# A minibinder against an endoribonuclease L-PSP/chorismate mutase-like protein

The binder covered a surface of mixed character on the endoribonuclease L-PSP/chorismate mutase-like protein of Microdochium bolleyi. A proline-glycine loop led into a glutamate-rich helix, which joined a second helix in presenting an aromatic patch.

Target sequence: MTKPEFFTYPGTEEVSEQFHVSQVVRKHGDGITLKTGGQVGLDASGNLVADPQQQVEQTLQNVLSALRAADPNITWRNITALRSYHLDINATFEFATAAFKKLDPAHRPVWACVGVSQLGYPGAVVEFEAEAFVDV

Starting binder, 89 residues: SEKLTPEEQKVFDKVSDYVSKDPQAFLYQFYGLIAKGDLKEARALMRVYMKLNGKTREEVIDEILSSESFIFQYLRKKYADRLQEVIKQ

All structures and changes in binding described here came from computer modelling, and none was measured.

At the start, the binder's first helix rested Ser16 and Val19 on target Pro10. Its second helix ran along the target from Gly11 to Gln18, and its fifth covered target Phe19, Ile89, Asn90, Phe93 and Glu94. Each round made replacements in the template, meaning the best design up to that point.

Round 1. With F70K/I71R/Y74N present, the binder's predicted hold on the target loosened. Binder Phe70, Ile71 and Tyr74 had all lain against target Phe93, and the latter two also against Phe19. Charged and polar side chains probably suited this oily patch poorly, although the variant could not be placed reliably on the target.

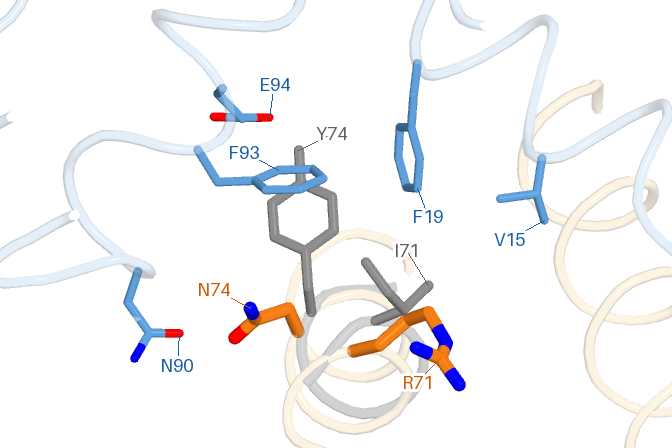
Y74N and I71R overlaid on the template's pose, with old side chains gray, new ones orange, and target Val15, Phe19, Asn90, Phe93 and Glu94 blue. Dashes in these pictures mark polar contacts in a single prediction; the text follows the consensus of the predictions, so the two can differ.

Round 2. The L33A/K78R/Y79F variant was predicted to bind worse. Binder Leu33 had leaned on target Glu14, Lys78 had formed a salt bridge with target Glu94, and Tyr79 had grazed target Gln18. Alanine offers less packing surface and arginine alters the geometry of an ion pair, but without a dependable structure the cause remained open.

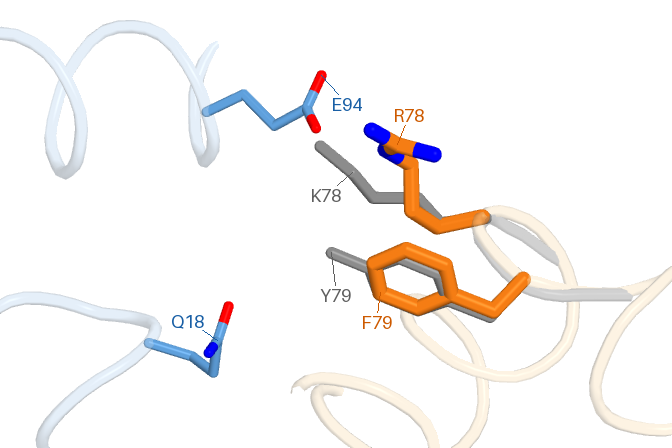
K78R and Y79F overlaid on the template's pose, with target Gln18 and Glu94.

Round 3. Swapping in G32R/L33Q/Y74F/Y79N gave a weaker binder in the model, with no clear binding position. Binder Gly32 had sat close to target Glu14 and Val15, where arginine may have lacked room. Phenylalanine also removed the hydroxyl through which binder Tyr74 had hydrogen-bonded to target Glu94.

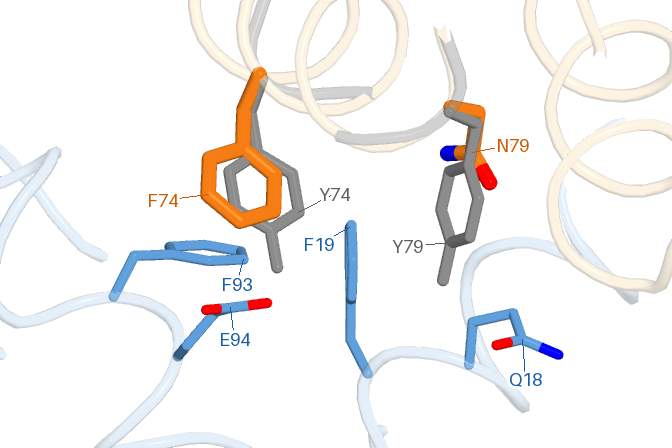
Y74F and Y79N overlaid on the template's pose, with target Gln18, Phe19, Phe93 and Glu94.

Round 4. When Q29I/A35G/F70A/Y79M went into the binder, computed affinity fell. Binder Phe70 had spanned target Ile89, Asn90 and Phe93, a reach that alanine lacks, and binder Ala35 had met target Gln18. Lost packing, or a helix loosened by glycine, could have been responsible, but the new contacts were uncertain.

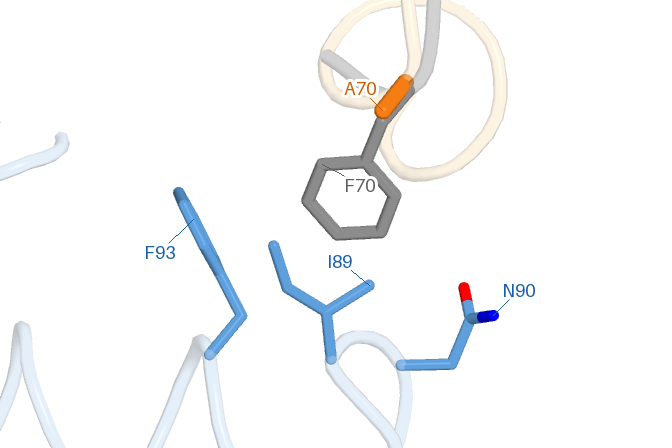
F70A overlaid on the template's pose, with target Ile89, Asn90 and Phe93.

Round 5. K36Q/Y74F/K78E, placed in the template, shifted predicted binding unfavorably. Binder Lys36 and Lys78 had paired with target Glu14 and Glu94, respectively. No trustworthy arrangement emerged, but removing both positive charges and the Tyr74 hydroxyl while adding an acid plausibly spoiled the match to these glutamates.

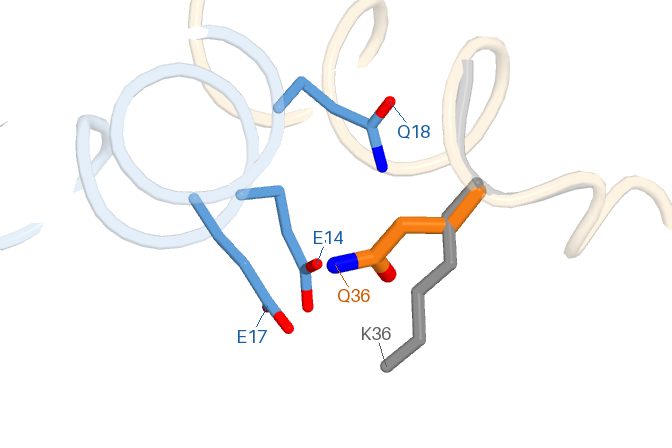
K36Q overlaid on the template's pose, with target Glu14, Glu17 and Gln18.

Round 6. With A25V/F70L/I71A/K78L in place, the modelled grip slackened. The smaller side chains at binder positions 70 and 71 presumably covered target Phe93 less fully, and Leu78 could not form a salt bridge to target Glu94. The variant's placement was too doubtful to confirm this, and the starting design remained the template.

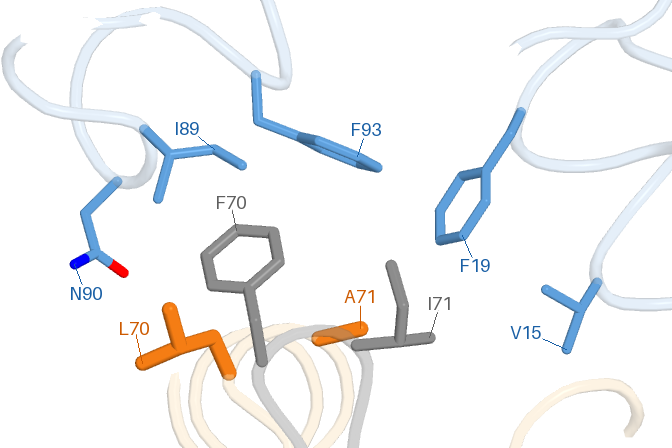
F70L and I71A overlaid on the template's pose, with target Phe19, Ile89 and Phe93 among the residues drawn.

Round 7. The Q29K variant was predicted to bind far better. Gln29, on the binder's second helix, had made a backbone-to-backbone hydrogen bond with target Gly11. Lysine kept that bond, packed against target Gly11 and Glu14, and formed salt bridges with Glu13 and Glu14, while binder Lys36 lost its own bridge to Glu14. A long, flexible chain with a positive tip appeared well suited to the adjacent acids. This variant became the template.

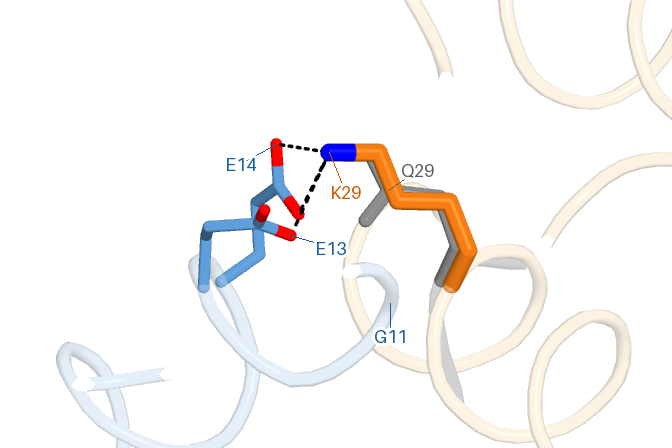
Q29K with target Gly11, Glu13 and Glu14.

Round 8. Swapping in Y28L/F72V/Y79F produced a stronger predicted binder. Binder Leu28 lay against target Thr12 as well as Val15, the tyrosine's former partner. Position 79 traded a hydrogen bond to target Gln18 for packing against it, and position 72 had no lasting contact in either form. Elsewhere, binder Lys36 gained a salt bridge to target Glu17, and Lys29 lost its backbone hydrogen bond. The three replacements were carried forward together, their individual shares unknown.

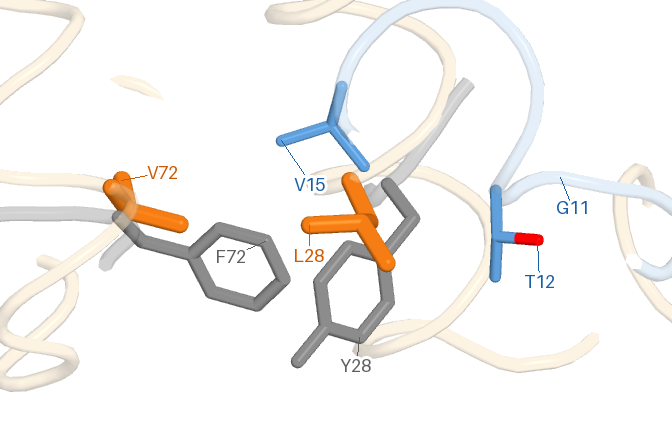
Y28L and F72V with target Gly11, Thr12 and Val15.

Round 9. When A25L was introduced, computed affinity held about level. Unlike alanine, the leucine brushed target Tyr9, Pro10 and Gly11. Binder Lys29 recovered its backbone bond to target Gly11, but Leu28 no longer packed against target Val15. These changes may have offset each other, and the template was kept.

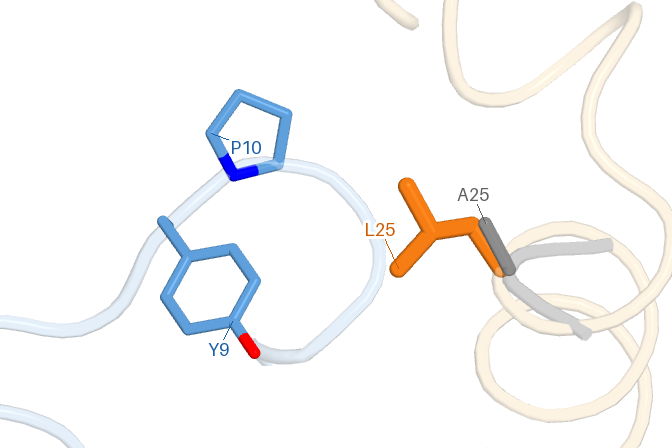
A25L with target Tyr9 and Pro10.

Round 10. Q84L, placed in the template, left predicted binding about where it was. Neither glutamine nor leucine at this site on the binder's fifth helix engaged the target consistently, which probably explained the indifference. The replacement was not retained.

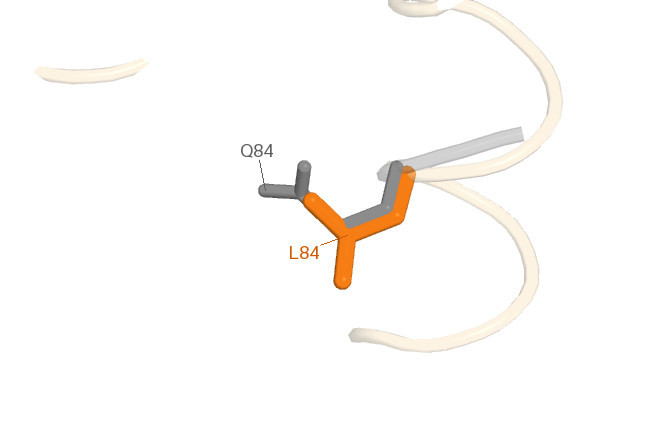
Q84L, with no target residue near enough to be drawn.

Round 11. With D17E/Y18E/A25L/K88N present, the predicted hold tightened. Binder Glu18 settled against target Pro10, which Tyr18 had not steadily reached, and binder Val15 joined it there. Leu25 skimmed the target loop, with the same changes at binder Lys29 and Leu28 as in round 9, while positions 17 and 88 stayed out of the interface. Since A25L alone had been neutral, fuller enclosure of Pro10 was a plausible source of the gain. All four replacements entered the template.

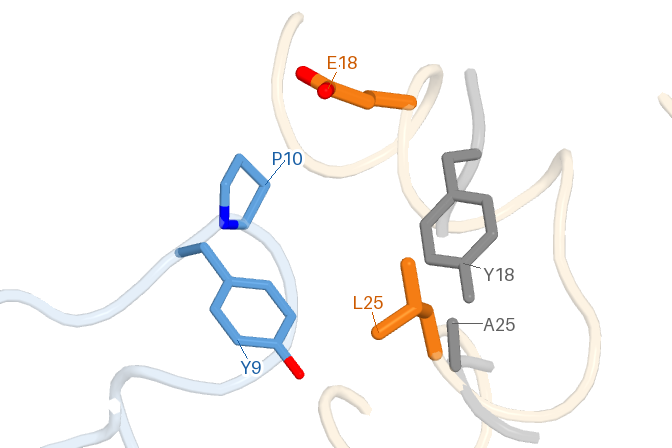
A25L and Y18E with target Tyr9 and Pro10.

Round 12. The E18Y/L25A/L28Y variant bound worse in the model. Restoring these starting residues took binder positions 18 and 25 off the target loop and drew binder Val15 away from Pro10. Tyr28, like the leucine before it, made only glancing contact. Binder Val19 gained packing against target Gly11, apparently too little to compensate, and the variant was set aside.

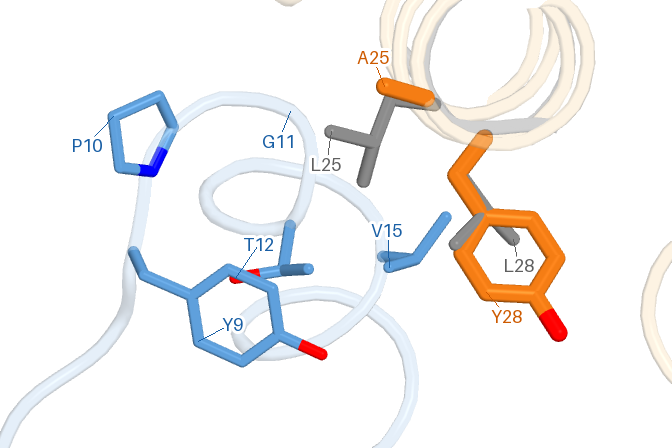
L28Y and L25A with target Tyr9, Pro10, Gly11, Thr12 and Val15.

Round 13. Swapping in I71V gave a design expected to bind much like the template. Valine, one carbon smaller, stayed against target Phe19 but lost isoleucine's contact with Phe93. That contact seemed dispensable, perhaps because binder Phe70 and Tyr74 still covered the ring. The template kept Ile71.

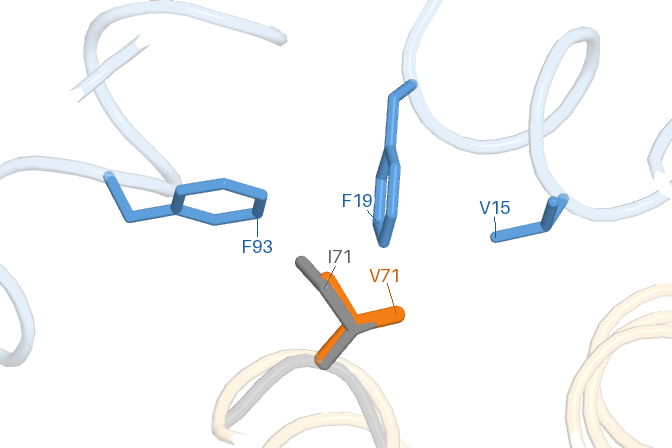
I71V with target Val15, Phe19 and Phe93.

Round 14. When L28N/K29H/F70M/L75V went in, predicted affinity fell sharply, and no reliable complex was obtained. Histidine, shorter than lysine and mostly uncharged, was unlikely to sustain the bridges to target Glu13 and Glu14. The variant also gave up the Phe70 ring beside target Phe93 and shortened Leu75, which had rested on target Phe19, so no single replacement could be blamed.

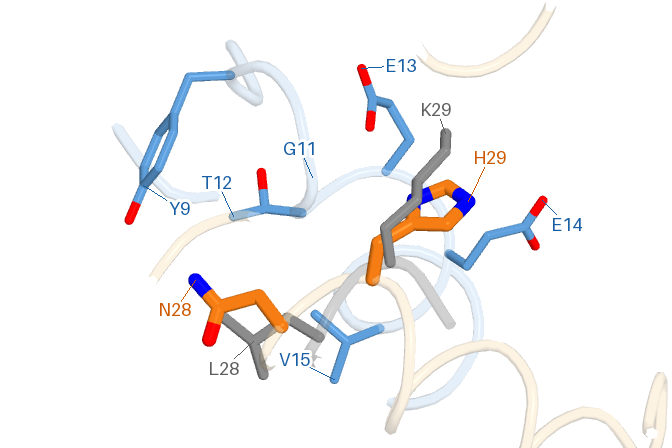
K29H and L28N with target Gly11, Glu13, Glu14 and Val15 among the residues drawn.

Round 15. L33R/A35R/Y74M/L75K, placed in the template, shifted computed binding very unfavorably. Binder Leu33, Ala35 and Leu75 had fitted against target Glu14, Gln18 and Phe19, respectively, and methionine lacked both the ring and the hydroxyl of Tyr74. The new geometry was unresolved, but the result suggested that extra positive charge could not substitute for close packing, even near an acidic helix.

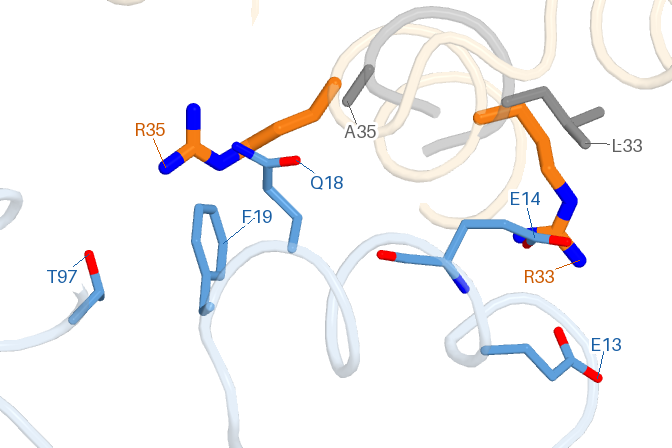
A35R and L33R overlaid on the template's pose, with target Glu13, Glu14, Gln18, Phe19 and Thr97.

Round 16. With L25N present, the modelled hold loosened greatly. Asparagine lost leucine's light touch on target Tyr9, Pro10 and Gly11. Binder Val15 and Glu18 also came away from target Pro10, and Lys36 lost its bridge to target Glu17. Because alanine had matched leucine in an earlier template, smaller size alone was an unlikely cause. Asparagine, polar and a poor helix former, may instead have disturbed the seating of the neighboring helices.

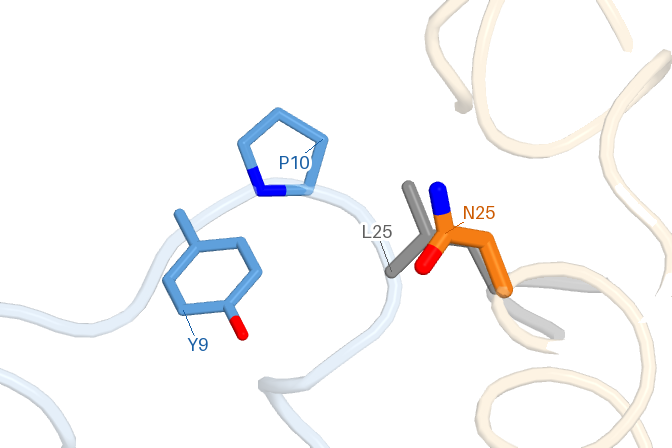
L25N with target Tyr9 and Pro10.

The best design was therefore that of round 11. It carried D17E/Y18E/A25L/Y28L/Q29K/F72V/Y79F/K88N, had a confidently modelled interface, and was predicted to bind far better than the starting binder.

Final sequence: SEKLTPEEQKVFDKVSEEVSKDPQLFLLKFYGLIAKGDLKEARALMRVYMKLNGKTREEVIDEILSSESFIVQYLRKKFADRLQEVINQ

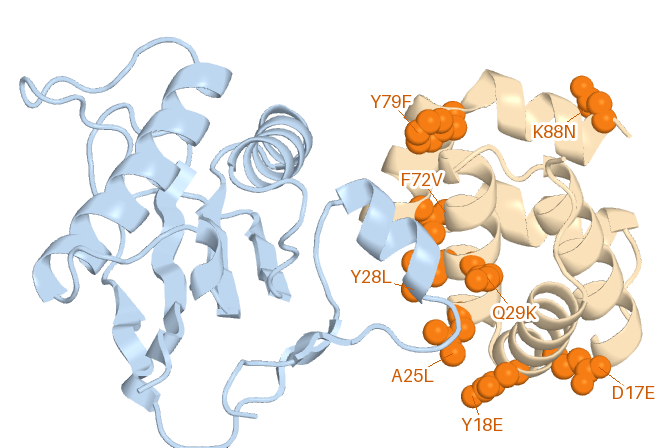
The final complex, with the target pale blue, the binder pale orange, and side chains that differ from the start as orange spheres.

Along the target's acidic helix, the predictions favored lysine at binder position 29, pairing with target Glu13 and Glu14; this was the only gain traced to a single replacement. It was accompanied by binder Lys36 opposite target Glu17, Leu33 against target Glu14, and Ala35 and Phe79 against target Gln18. At the loop, they favored enclosing target Pro10 with binder Val15, Glu18 and Val19, with a nonpolar residue nearby at position 25.

Over target Phe19 and Phe93, the favored designs kept hydrophobic side chains at binder Phe70, Ile71, Tyr74 and Leu75, with valine tolerated at 71, while Tyr74 and Lys78 supplied polar partners for target Glu94. The clearest thing to avoid was asparagine at binder position 25. On the evidence of combined replacements only, the predictions also argued against making the hydrophobic cluster polar or much smaller, removing the lysines that faced glutamates, and putting long charged side chains at packing positions.